Q: The target is the cell fate regulator YlbF (YheA/YmcA/DUF963 family) from Eubacterium pyruvativorans.

Target sequence: MNVYEEAHNLKRAIEESEEYRQFHEMQKVIDQDPGTAKMVQEFQQLQMKMQAKQMMGEGPDQEMMQQLQQLSAVLMTNPQTTQYLQNAMRFTLMMSDVVKIIGETVDIGNLMKI

Starting nanobody, numbered sequentially: QVQLVESGGGLAKPGGSLRLSCVATGTILMFINMGWYRQAPGKDRELVAEIKIDRSTDYADSVKGRFTISRDDAKNAVYLQMSDLKSEDTAVYYCNIEEHFIFNIGGSGYDYWGQGTRVTVSS

A: Every structure and binding effect described here is a computed prediction, not a measurement.

Q: What do Phe101Ala and Ile105Pro do in the nanobody's CDR3?

A: Predicted affinity is lower. Phe101 originally lies against target Gln47, Met50 and Gln51, and Ile105 against target Met95 and Val99. The mutant has no reliable pose, perhaps because alanine removes a broad surface while proline constrains the loop.

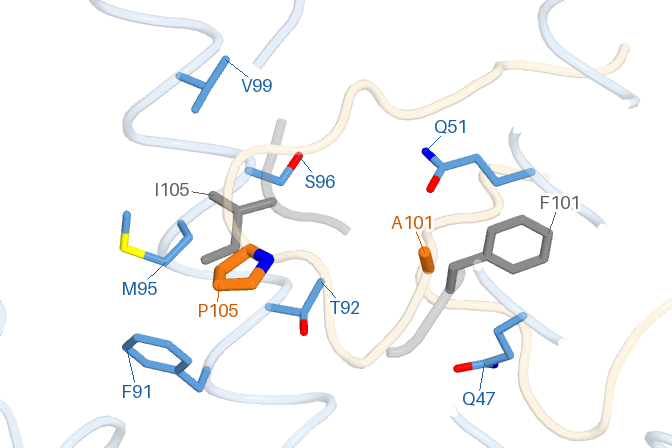
Ile105Pro and Phe101Ala near target Gln47, Gln51, Met95 and Val99, with old side chains gray, new ones orange and target residues blue. The close-ups each come from a single predicted structure, whose polar contacts are dashed; the text follows the consensus of the predictions, so the two can differ.

Q: What about Ile28Thr in CDR1 with Phe103Glu in CDR3?

A: The pair is computed to be unfavorable, leaving no dependable pose. Ile28 normally meets target Met65, Leu68 and Gln69, and Phe103 meets target Phe23, Gln44 and Ala88. Both patches are largely nonpolar and probably suit polar replacements poorly.

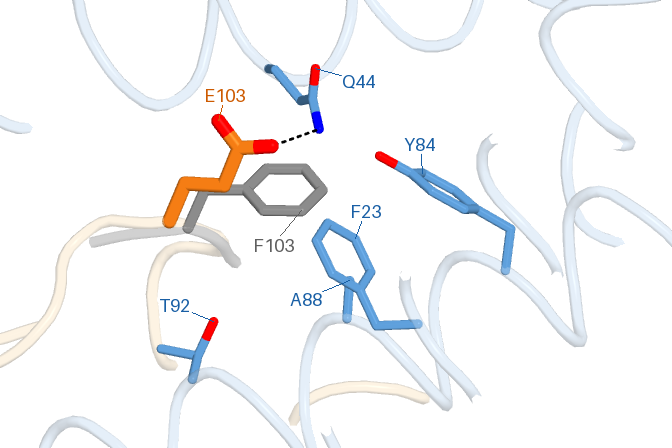
Phe103Glu near target Phe23, Gln44 and Ala88.

Q: And Phe103Pro, Asn104Phe, Ile105Val and Gly107Gln together?

A: Predicted affinity drops, and the mutant cannot be placed with confidence. In the baseline, Phe103's backbone hydrogen-bonds to target Thr92, and Asn104 to target Gln51. Proline has no amide hydrogen and phenylalanine no polar side chain, so both bonds may be at risk.

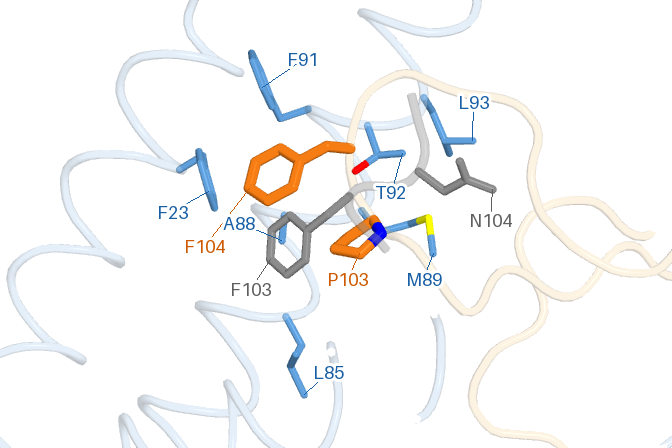
Phe103Pro and Asn104Phe laid onto the baseline's pose, near target Phe23, Ala88 and Thr92.

Q: How does Phe103Leu fare alone?

A: It is computed to be favorable and becomes the baseline. Leucine keeps the contact with target Phe23 and the backbone bond to target Thr92, but gives up target Gln44 and Ala88. Neighboring Ile102 now reaches target Phe43 and Gln44, suggesting that a smaller hydrophobic side chain lets the loop settle differently.

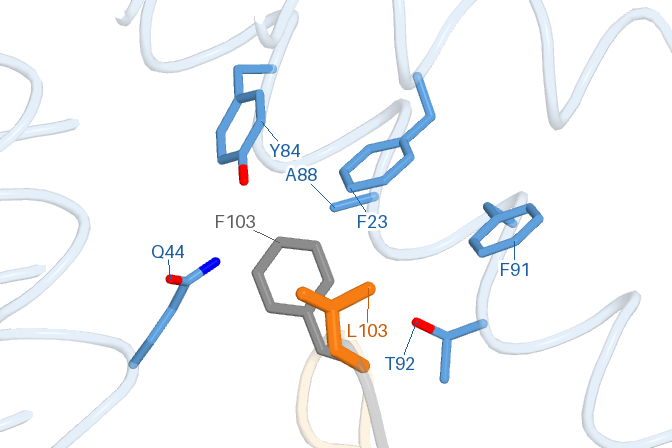
Phe103Leu near target Phe23, Gln44, Ala88 and Thr92.

Q: What follows from Ile102Val, Leu103Gln, Ser108Leu and Gly109Ala in CDR3?

A: Predicted affinity is much lower, with no trustworthy pose. Valine shortens a side chain that touches target Phe43, Ala88 and Met89, and glutamine makes the partner of target Phe23 polar. The other mutations might disturb the backbone bonds from Ser108 and Gly109 to target Gln54.

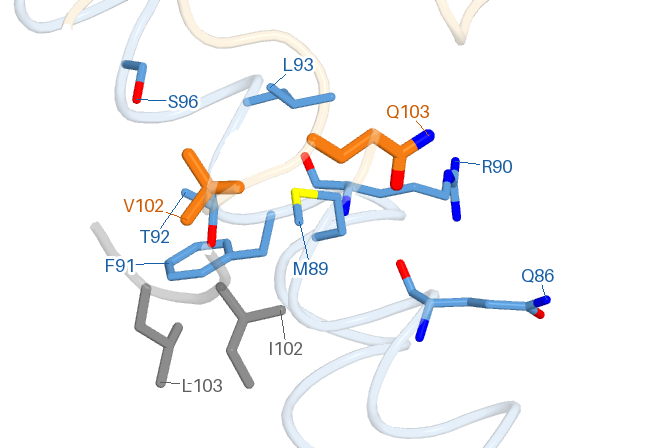
Ile102Val and Leu103Gln laid onto the baseline's pose, near target Met89, Phe91 and Thr92.

Q: What about Thr27Asn in CDR1 with Tyr112His in CDR3?

A: They are computed to be strongly unfavorable, and no convincing pose emerges. Thr27 only grazes target Gln69, and Tyr112 target Met65, so the contacts don't explain the loss.

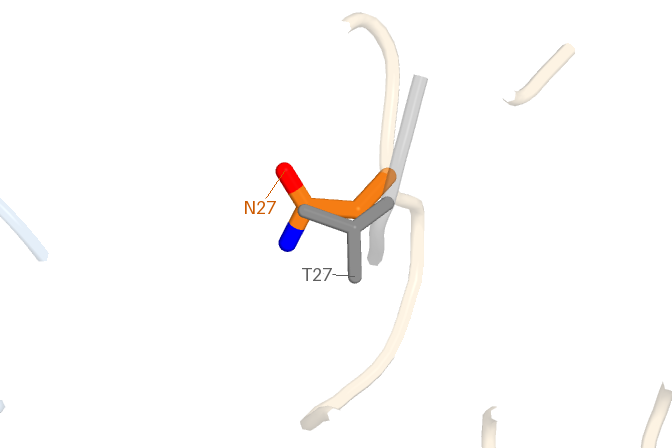
Thr27Asn, with no target residue close enough to draw.

Q: What does Ile32Ser do in CDR1?

A: It lowers predicted affinity. Neither side chain touches the target steadily. Elsewhere, the nanobody's Tyr110 and Tyr112 gain contacts with target Gly59 and Pro60, respectively, while Ile102 loses target Gln44. The effect is presumably indirect.

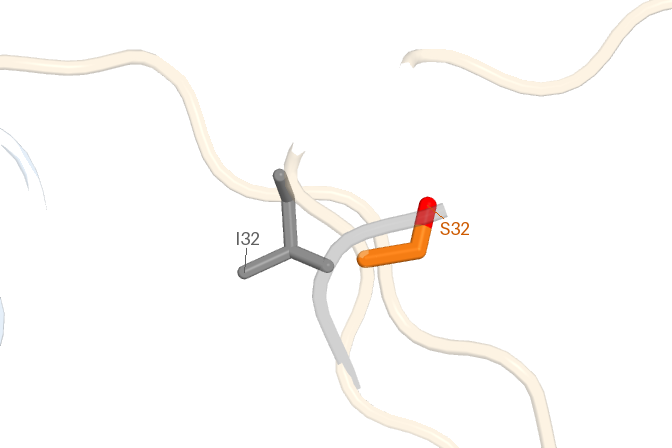
Ile32Ser with the old binder laid onto the new pose and no target residue close enough to draw.

Q: And Ile32Phe with the CDR3 mutations Phe101Leu, Ile105Val and Tyr110Phe?

A: Predicted affinity falls sharply, and the pose is uncertain. The CDR3 mutations all trim side chains that touch the target: Phe101 at target Gln47 and Gln51, Ile105 at target Thr92 and Met95, and Tyr110 at target Met50, Gln54 and Pro60. Small losses of fit may add up.

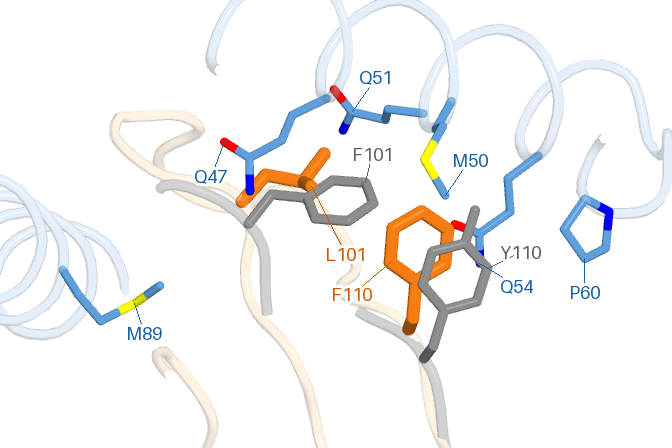
Phe101Leu and Tyr110Phe near target Gln47, Met50, Gln51, Gln54 and Pro60.

Q: How about Leu29Tyr in CDR1, Lys52Arg and Ile53Val in CDR2, and His100Phe in CDR3?

A: Predicted affinity is higher, and all four enter the baseline. Position 29, previously without steady contact, now meets target Phe43, Met65 and Leu68 and hydrogen-bonds to target Gln47. Arg52 gains a salt bridge to target Asp97 and rests on target Leu93, while Val53 contacts target Met89 and Leu93. Phe100 extends histidine's contact with target Met89 to Thr92 and Leu93. Covering this hydrophobic helix face plausibly helps, though no single mutation can take the credit.

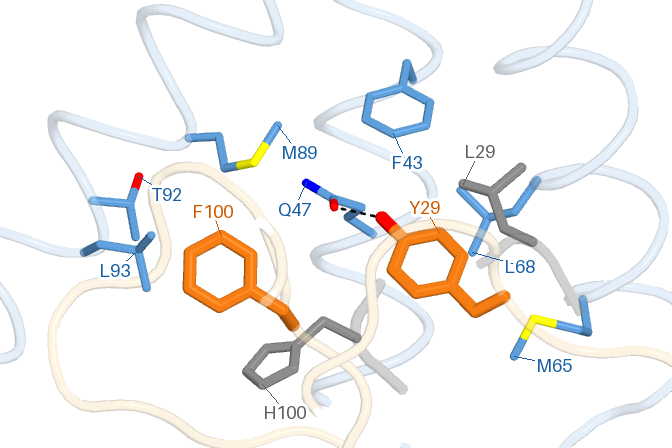
Leu29Tyr and His100Phe near target Phe43, Gln47, Met89 and Leu93, with the old binder laid onto the new pose.

Q: What happens with Thr27Arg and Tyr29Pro in CDR1, plus Gly107Leu and Tyr110Phe in CDR3?

A: Predicted affinity is essentially unchanged, so the baseline stays. Arg27 adds hydrogen bonds to target Gln62 and Gln66, and Leu107 reaches target Gln51. However, Pro29 loses tyrosine's contacts, and Phe110 keeps much of its packing but loses the bonds to the backbone of target Gln54, Glu58 and Gly59. Gains and losses may cancel.

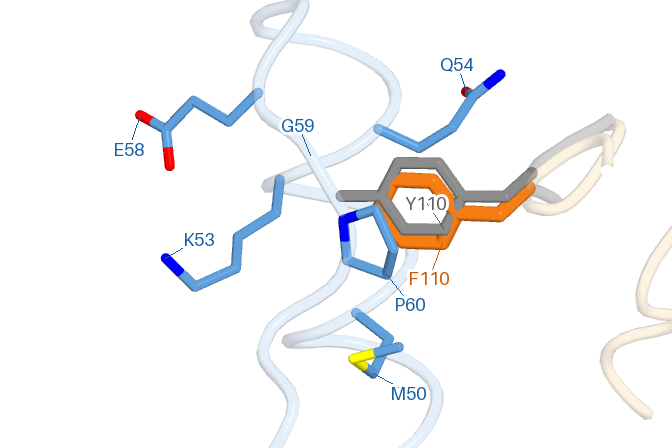
Tyr110Phe near target Met50, Gln54, Glu58, Gly59 and Pro60.

Q: What about Tyr29Leu with Ile32Ser?

A: This mutant is computed to be favorable and becomes the baseline. The restored Leu29 keeps target Met65 and Leu68 but releases target Phe43 and Gln47, while Ser32 makes no steady contact. Met30 gains a backbone bond to target Gln69, Phe31 reaches target Leu85, and Ile102 regains target Phe43, suggesting that CDR1 sits better. Ile32Ser alone lowered predicted affinity earlier, so either its effect depends on context or Tyr29Leu outweighs it.

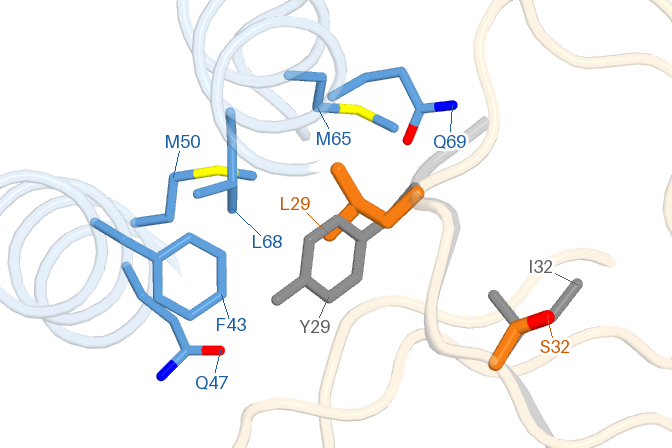
Tyr29Leu and Ile32Ser, with target Phe43, Gln47, Met65, Leu68 and Gln69.

Q: And Phe100Lys, Phe101Leu, Leu103Asp and Gly106Lys in CDR3?

A: The set is computed to be highly unfavorable, with no settled pose. Charges replace the hydrophobic groups that cover target Met89 and Leu93 (Phe100) and target Phe23 and Ala88 (Leu103), where shedding water is probably costly. Lysine may also crowd position 106, whose backbone bonds to target Ser96.

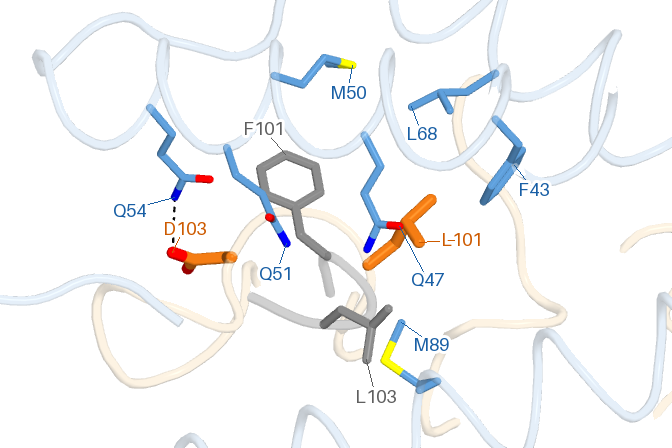
Phe101Leu and Leu103Asp near target Phe43, Gln47, Met50 and Gln51.

Q: What do Met30Ile in CDR1 and Asn104Ser in CDR3 do?

A: Predicted affinity is far lower. Met30 lies along target Ser72, Ala73 and Met76 and bonds to target Gln69, whereas the shorter, branched isoleucine only brushes that helix. Ser104 hydrogen-bonds to target Gln51, but Ile102 loses target Leu85 and Gly106 its bond to target Ser96. Methionine's reach may matter, though it isn't tested separately.

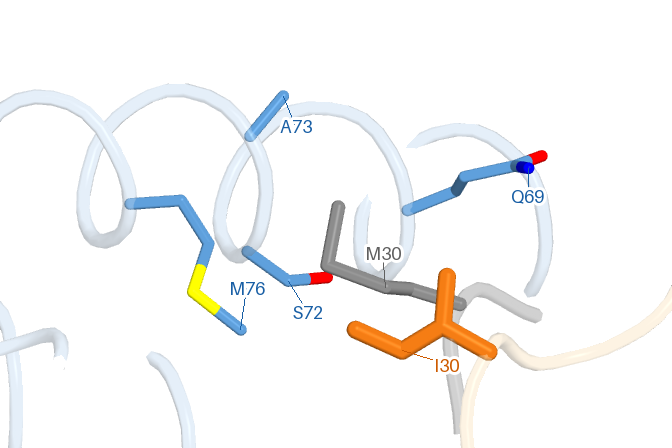
Met30Ile near target Gln69, Ser72, Ala73 and Met76.

Q: How about Phe31Leu in CDR1 with Ile102Leu, Asn104Pro and Tyr112Phe in CDR3?

A: They are computed to be very unfavorable. Position 31 moves from target Phe43 and Leu85 to Met89, Thr92 and Leu93. Leu102 also leaves target Leu85, and Pro104 leaves target Gln51. The nanobody seems to shift, losing Arg52's salt bridge and Met30's backbone bond despite new contacts elsewhere.

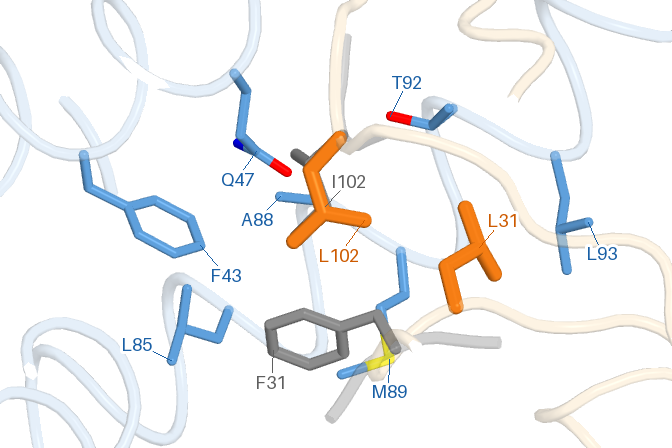
Ile102Leu and Phe31Leu near target Phe43, Leu85, Met89 and Leu93.

Q: What about Glu99Arg, Phe101Leu, Gly106Arg and Gly109Tyr in CDR3?

A: Predicted affinity drops steeply, and no pose is credible. Phe101's ring no longer covers target Gln47, Met50 and Gln51, and a charge is reversed at the interface's edge. Bulky residues also replace glycines whose backbones bond to target Ser96 and Gln54, possibly straining the loop.

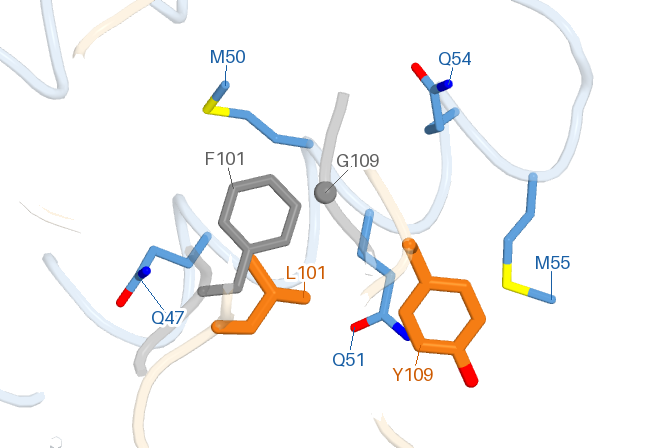
Phe101Leu and Gly109Tyr near target Gln47, Met50, Gln51 and Gln54.

Q: And Ser32Tyr with the reversions Arg52Lys, Val53Ile and Leu103Phe?

A: The combination is computed to be strongly unfavorable. Tyr32 makes no steady contact. Lys52 keeps the salt bridge to target Asp97, but both it and Ile53 lose target Leu93. Phe103 adds target Gln44 and Tyr84, yet Phe31 and Ile102 lose target Leu85, and Met30 its bond to target Gln69. Extra contact at one position apparently cannot offset a poorer fit elsewhere.

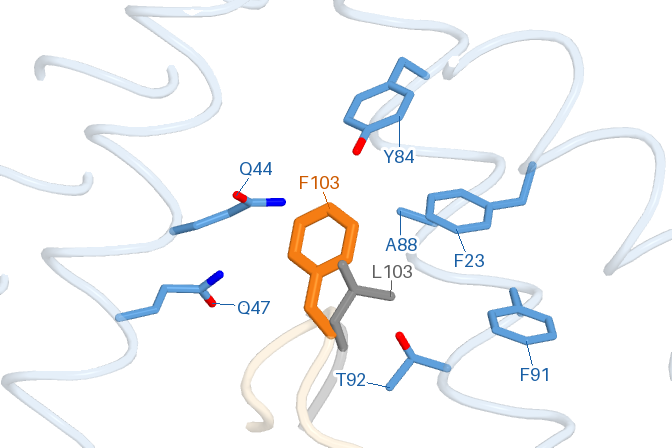
Leu103Phe near target Phe23, Gln44, Tyr84 and Ala88.

Q: Which design comes out best?

A: The one carrying Ile32Ser, Lys52Arg, Ile53Val, His100Phe and Phe103Leu. Its predicted affinity is much higher than the starting nanobody's, and its modelled interface is moderately confident.

Final sequence: QVQLVESGGGLAKPGGSLRLSCVATGTILMFSNMGWYRQAPGKDRELVAEIRVDRSTDYADSVKGRFTISRDDAKNAVYLQMSDLKSEDTAVYYCNIEEFFILNIGGSGYDYWGQGTRVTVSS

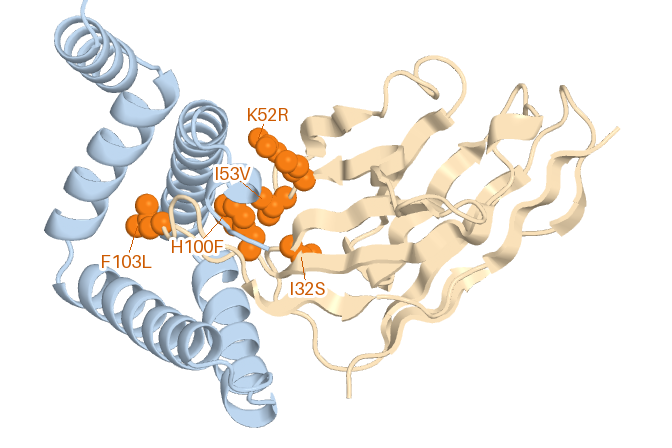
The final complex, with the target pale blue, the nanobody pale orange and side chains that differ from the start as orange spheres.

Q: What does this target want from a binder?

A: The predictions favor hydrophobic side chains against its helices. In CDR3, that means Phe100 on target Met89 and Leu93, Phe101 on target Met50 and nearby glutamines, Ile102 on target Phe43 and Leu85, and leucine over phenylalanine at 103, against target Phe23. In CDR1, Leu29 covers target Met65 and Leu68, the long Met30 reaches target Met76, and Phe31 shares Ile102's patch. In CDR2, Val53 and Arg52 cover target Leu93, with the positive charge paired to target Asp97. CDR3's backbone bonds and Tyr110's ring complete the interface.

The predictions disfavor mutants with polar or charged residues at 103, charge at 100, smaller side chains at 101, prolines at 103 to 105, or bulk at Gly106 and Gly109. These all come in combinations, so their individual costs remain uncertain.